Q: The target is an acylphosphatase from the Parcubacteria group: MPRAHSKVALRVVRNDESRVRFPVSPQKMPKHLNILISGAVQGVFFRAHAKKKADELGITGFVMNQRDRRVYIEAEGPAGALQQLVDWCKEGPDSAEVSSVEIKEGKVVNFSDFQIKY

The starting nanobody, numbered sequentially along its chain, is: QVQLQESGGGLVQAGGSLRLSCAVSGSLSNFVFMGWYRQAPGKQREFVASIDKKGKTYYRDSVKGRFTISRDNAKNTVYLQMNSLKPEDTAVYYCNAIAEDEYGDDPGPEYWGQGTQVTVSS

A: Every structure and binding outcome here is computed, and none comes from measurement.

Q: What does the first step, Phe33Tyr + Gly104Glu in the binder, do?

A: It is predicted to destabilize the complex greatly, leaving no reliable pose. Phe33 in CDR1 rests against the target's helix at Ala48, His49 and Lys52, while Gly104 in CDR3 grazes target Phe45. The added hydroxyl may not fit, or the loop may need glycine's flexibility. The starting design remains the running best.

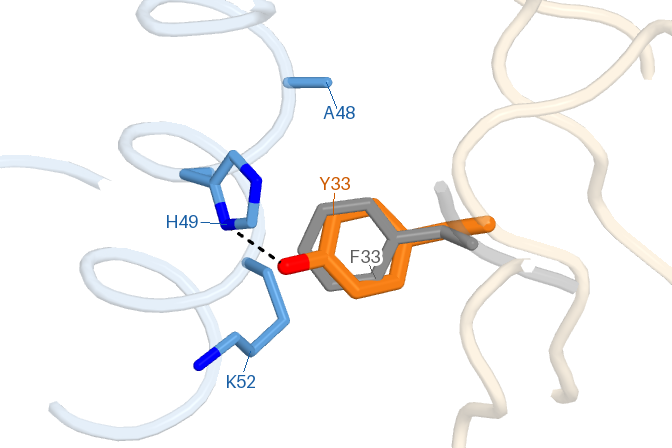
Phe33Tyr, with the old side chain in gray, the new one in orange and target Ala48, His49 and Lys52 in blue. Throughout, dashed lines are the polar contacts of just the one model drawn; some don't hold up in repeat predictions, and the text doesn't count them.

Q: How does Pro107His fare?

A: Predicted affinity decreases sharply. Pro107 in CDR3 nestles among target Phe45, Arg47, Ala48 and Ile116, and with histidine the binder has no dependable placement. The larger ring may crowd this spot.

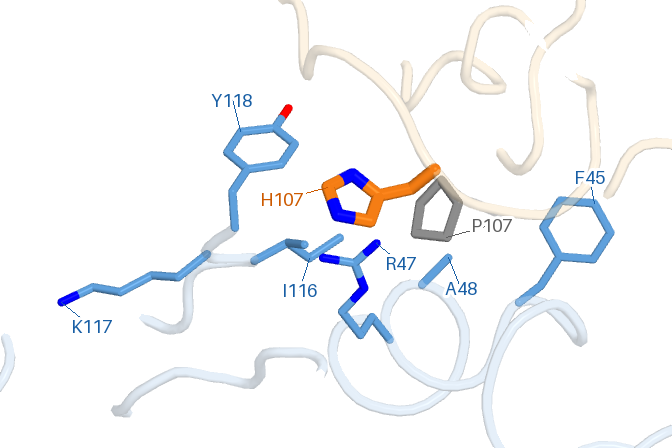
Pro107His with target Phe45, Arg47, Ala48 and Ile116.

Q: And Pro107Phe?

A: The calculation strongly disfavors it too, with no trustworthy pose. A purely hydrophobic ring does not substitute for proline's packing either, which suggests that bulk is the problem.

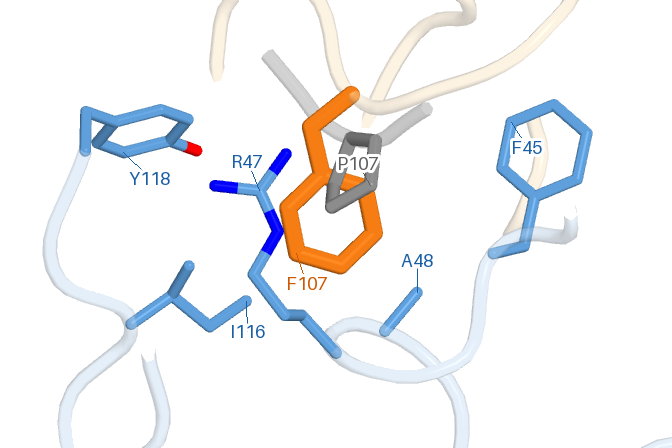
Pro107Phe with target Phe45, Arg47, Ala48 and Ile116.

Q: What about Asp105Thr + Glu110Arg?

A: The predicted effect is strongly negative, and the binding mode becomes uncertain. Binder Asp105 only brushes target Gly43, Val44 and Phe45, but Glu110 forms a salt bridge with target Lys51. Arginine would put like charges together there, a plausible cause, though the swaps are not separated.

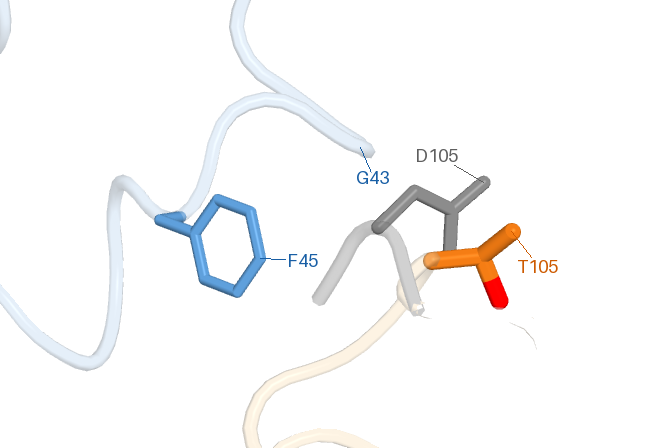
Asp105Thr, overlaid on the earlier pose, with target Gly43 and Phe45.

Q: What happens with Ile98Val?

A: It is expected to reduce affinity greatly. Ile98 in CDR3 lies against target Lys51 and Ile116, and the valine variant finds no convincing pose. Valine is just one carbon smaller, so this packing seems to need isoleucine's full reach.

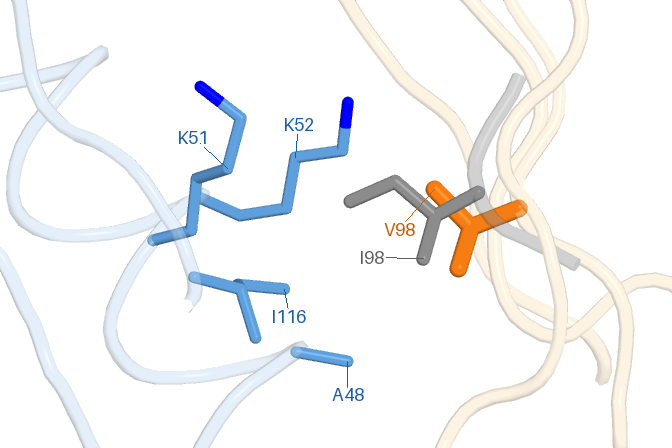
Ile98Val with target Ala48, Lys51, Lys52 and Ile116.

Q: And Asp101Asn?

A: Predicted affinity increases, making this the running best. Neither residue at this CDR3 position keeps steady contact with the target, and binder Ser50 loses its packing on target Lys52, so the contacts do not explain the gain. Removing a charge from an acidic loop might favor its bound shape.

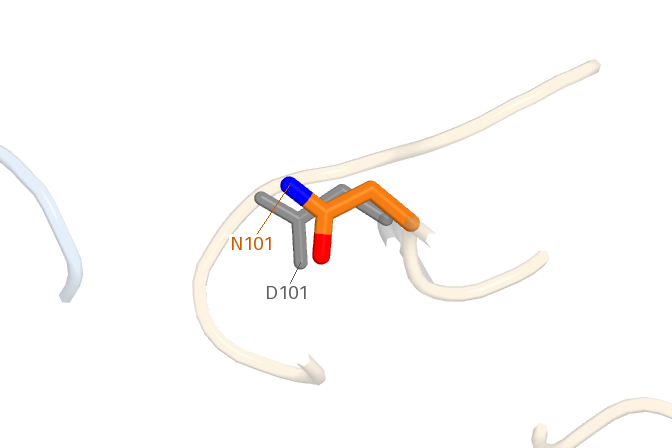
Asp101Asn, with no target residue near enough to draw.

Q: With Asn101 in place, what does Ser50Glu + Glu110Leu do?

A: The pair is predicted to destabilize the complex severely, with no reliable pose. Ser50 in CDR2 just skims target Lys52. Glutamate could in principle pair with that lysine but may lack room, while leucine at binder position 110 cannot keep the salt bridge to target Lys51.

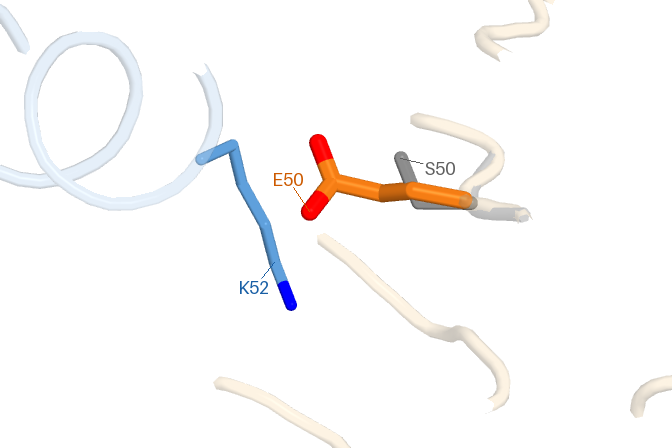
Ser50Glu, overlaid on the earlier pose, with target Lys52.

Q: How about Glu100Ala + Pro107Asp?

A: This step is favored by the calculation, and both swaps join the running best. Binder Ala100 packs against target Phe45, as the glutamate did. Asp107 gives up proline's contact with target Ile116 but packs against Phe45, Arg47 and Ala48, forms a salt bridge with Arg47, and hydrogen-bonds to the backbone of Arg47 and Ala48.

Those residues lie near the start of a helix, where exposed backbone NH groups suit a small, negative side chain. Binder Ile98 also gains packing on target Ala48 and Ile116, and binder Asp106 a hydrogen bond to the target's Gly43 backbone. Asp107 is the likelier contributor, but neither swap appears alone.

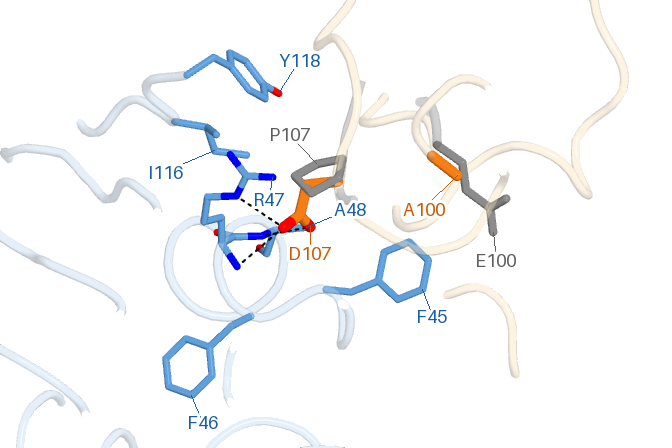
Pro107Asp + Glu100Ala with target Phe45, Arg47, Ala48 and Ile116.

Q: What does Met34Leu do to that design?

A: Predicted affinity falls steeply. Neither side chain at this CDR1 position steadily touches the target, yet binder Ala100 loses its contact with target Phe45. This position usually points into a nanobody's core, so the swap may shift the loops from beneath.

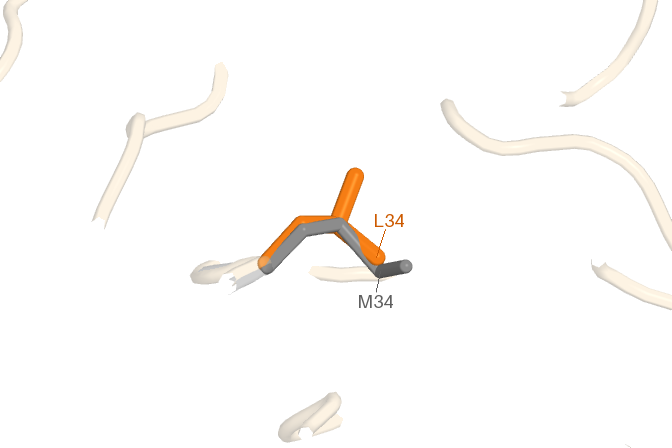
Met34Leu, with the old binder overlaid on the new pose and no target residue near enough to draw.

Q: And Ala100Phe + Gly108Ile?

A: The calculation strongly disfavors them, despite new contacts. Binder Phe100 still meets target Phe45, and Ile108 keeps the backbone hydrogen bond to target Tyr118 while adding packing on Arg47, Ala48 and Ile116. Binder Asp105 gains hydrogen bonds to the backbone of target Gly43 and Val44.

However, binder Ile98 loses target Ala48 and Ile116, and Asp106 loses its bond to target Gly43. The added bulk appears to displace existing interactions.

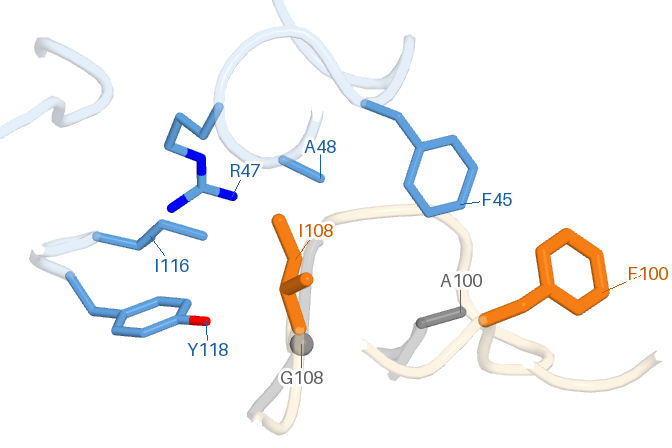
Gly108Ile + Ala100Phe with target Phe45, Arg47, Ala48, Ile116 and Tyr118.

Q: What comes of Asp105Glu + Asp106Asn?

A: A large drop in predicted affinity, with no settled pose. Binder Asp105 is peripheral, but Asp106 hydrogen-bonds to the backbone of target Gly43 and Phe45 and forms a salt bridge with Arg47. Asparagine keeps the size without the charge, which may matter more than lengthening its neighbor.

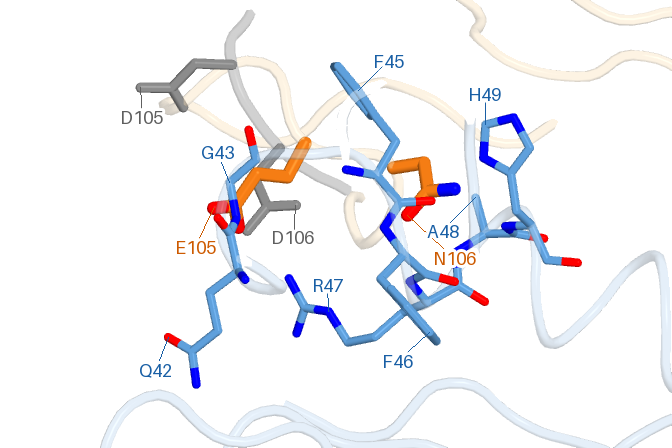
Asp106Asn + Asp105Glu, overlaid on the earlier pose, with target Gly43, Phe45 and Arg47.

Q: What about Asp105Ile + Asp107Trp?

A: These are expected to reduce affinity greatly, and no credible pose emerges. Tryptophan cannot reproduce Asp107's salt bridge to target Arg47 or its bonds to the helix backbone. That fits the earlier results for large rings here, although Ile105 may contribute.

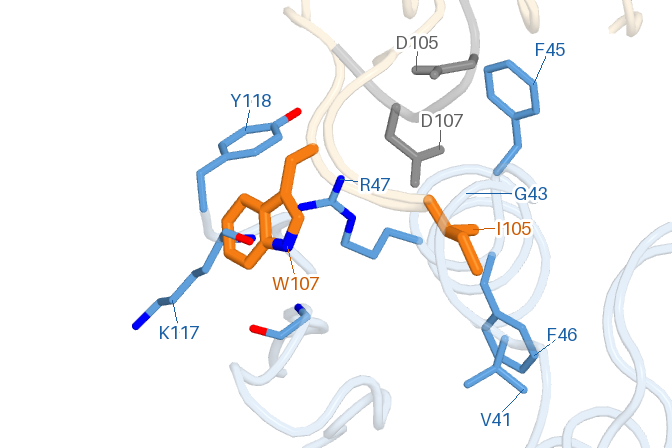
Asp107Trp + Asp105Ile, overlaid on the earlier pose, with target Gly43, Phe45, Arg47 and Asn65.

Q: How does Val32Ile + Gly104Arg compare with the running best?

A: The predicted effect is negative. In CDR1, Ile32 keeps valine's packing on target Phe45 and adds Ala48. Binder Arg104 loses glycine's light touch on Phe45, and Asp106 loses its hydrogen bond to that residue's backbone. Replacing glycine may disturb the loop, but either swap could be responsible.

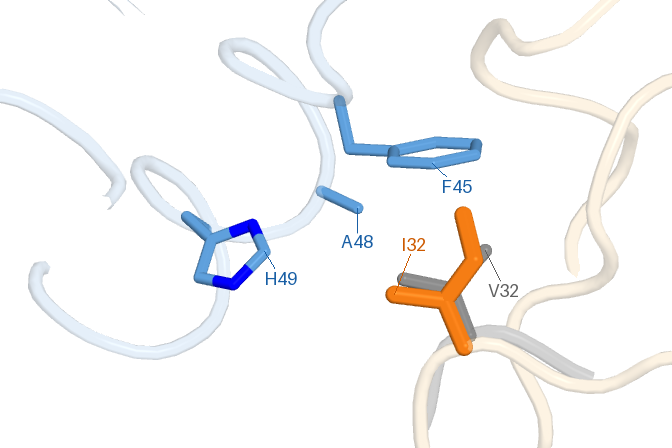
Val32Ile with target Phe45, Ala48 and His49.

Q: And Phe33Leu + Asp105Leu?

A: They are predicted to destabilize the complex greatly, leaving its arrangement uncertain. Leucine may cover target Ala48, His49 and Lys52 less well than Phe33's flat ring. Still, every variant that replaces binder Asp105 fares poorly, always alongside another swap, so its role stays unresolved.

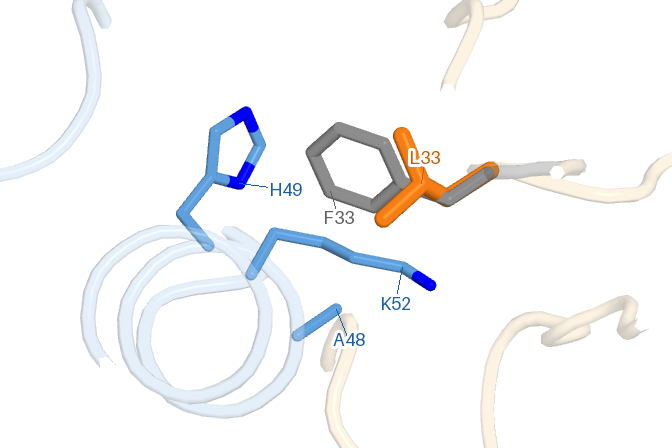
Phe33Leu, overlaid on the earlier pose, with target Ala48, His49 and Lys52.

Q: What does Glu110Asn do?

A: Predicted affinity decreases sharply, and no dependable pose remains. Binder Glu110 both packs against target Lys51 and pairs with its charge, whereas asparagine is shorter and neutral. This lone swap supports the idea that losing the salt bridge also hurts the arginine and leucine variants.

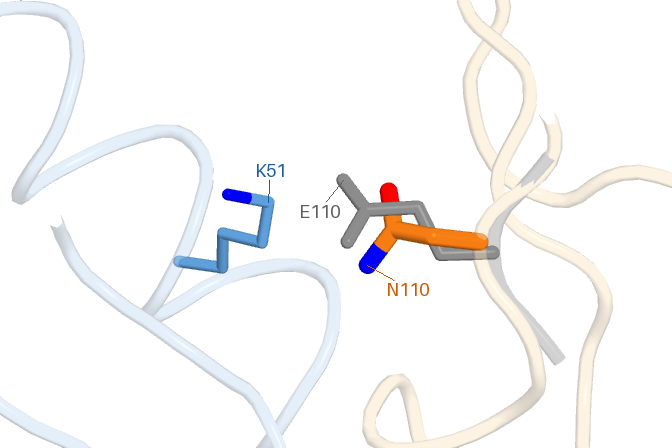
Glu110Asn, overlaid on the earlier pose, with target Lys51.

Q: What about Tyr58Leu + Tyr103Asp?

A: The pair is expected to enhance affinity and becomes the running best. In CDR2, Tyr58 only grazes target Glu56, while Leu58 packs against both Lys52 and Glu56, probably along their carbon stems. Binder Ile98 gains target Lys52 and loses Ile116. Position 103 makes no steady target contact before or after, though an indirect contribution remains possible.

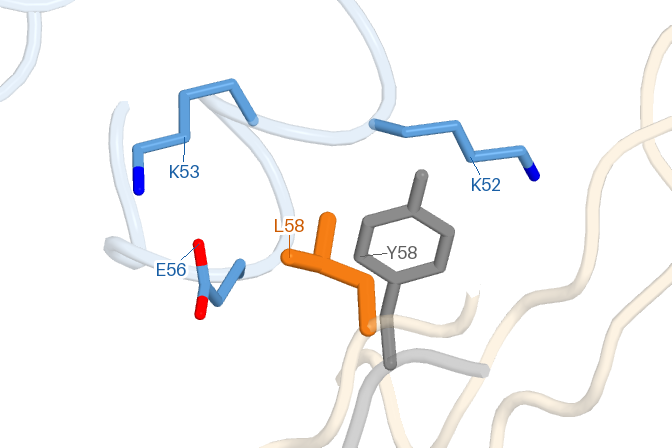
Tyr58Leu with target Lys52, Lys53 and Glu56.

Q: Which design is best overall?

A: The one carrying Tyr58Leu + Glu100Ala + Asp101Asn + Tyr103Asp + Pro107Asp. The calculation favors it far above the start and models its interface with confidence.

Its sequence is: QVQLQESGGGLVQAGGSLRLSCAVSGSLSNFVFMGWYRQAPGKQREFVASIDKKGKTLYRDSVKGRFTISRDNAKNTVYLQMNSLKPEDTAVYYCNAIAANEDGDDDGPEYWGQGTQVTVSS

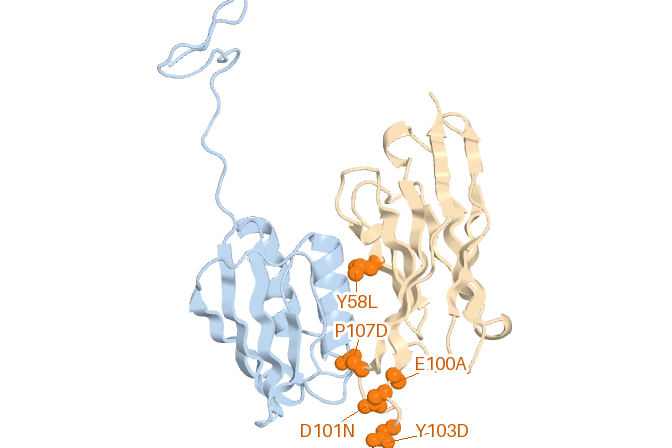
The final complex, with the target in pale blue, the binder in pale orange and the side chains that differ from the start as orange spheres.

Q: What does this target want from a binder?

A: The predictions favor well-placed acids in CDR3: Asp106 and Asp107 at target Arg47 and the nearby backbone, and Glu110 at target Lys51. They also favor snug hydrophobic packing, with binder Phe33, Ile98 and Leu58 along the target's helix, and Val32 and Ala100 against target Phe45.

Other contacts persist without being tested by swaps. Binder Tyr37 and Asn96 hydrogen-bond to target Lys52, and the framework's Tyr37 and Phe47 cover target Asp55. Gly108, whose backbone bonds to target Tyr118, is replaced only in a disfavored pair.

The predictions argue against large rings at binder position 107, shortening Ile98, removing Glu110's charge or changing Met34 to leucine. Less certainly, since these swaps come in pairs, they discourage neutralizing Asp106, replacing Phe33, Gly104 or Asp105, and adding bulk at positions 100 and 108.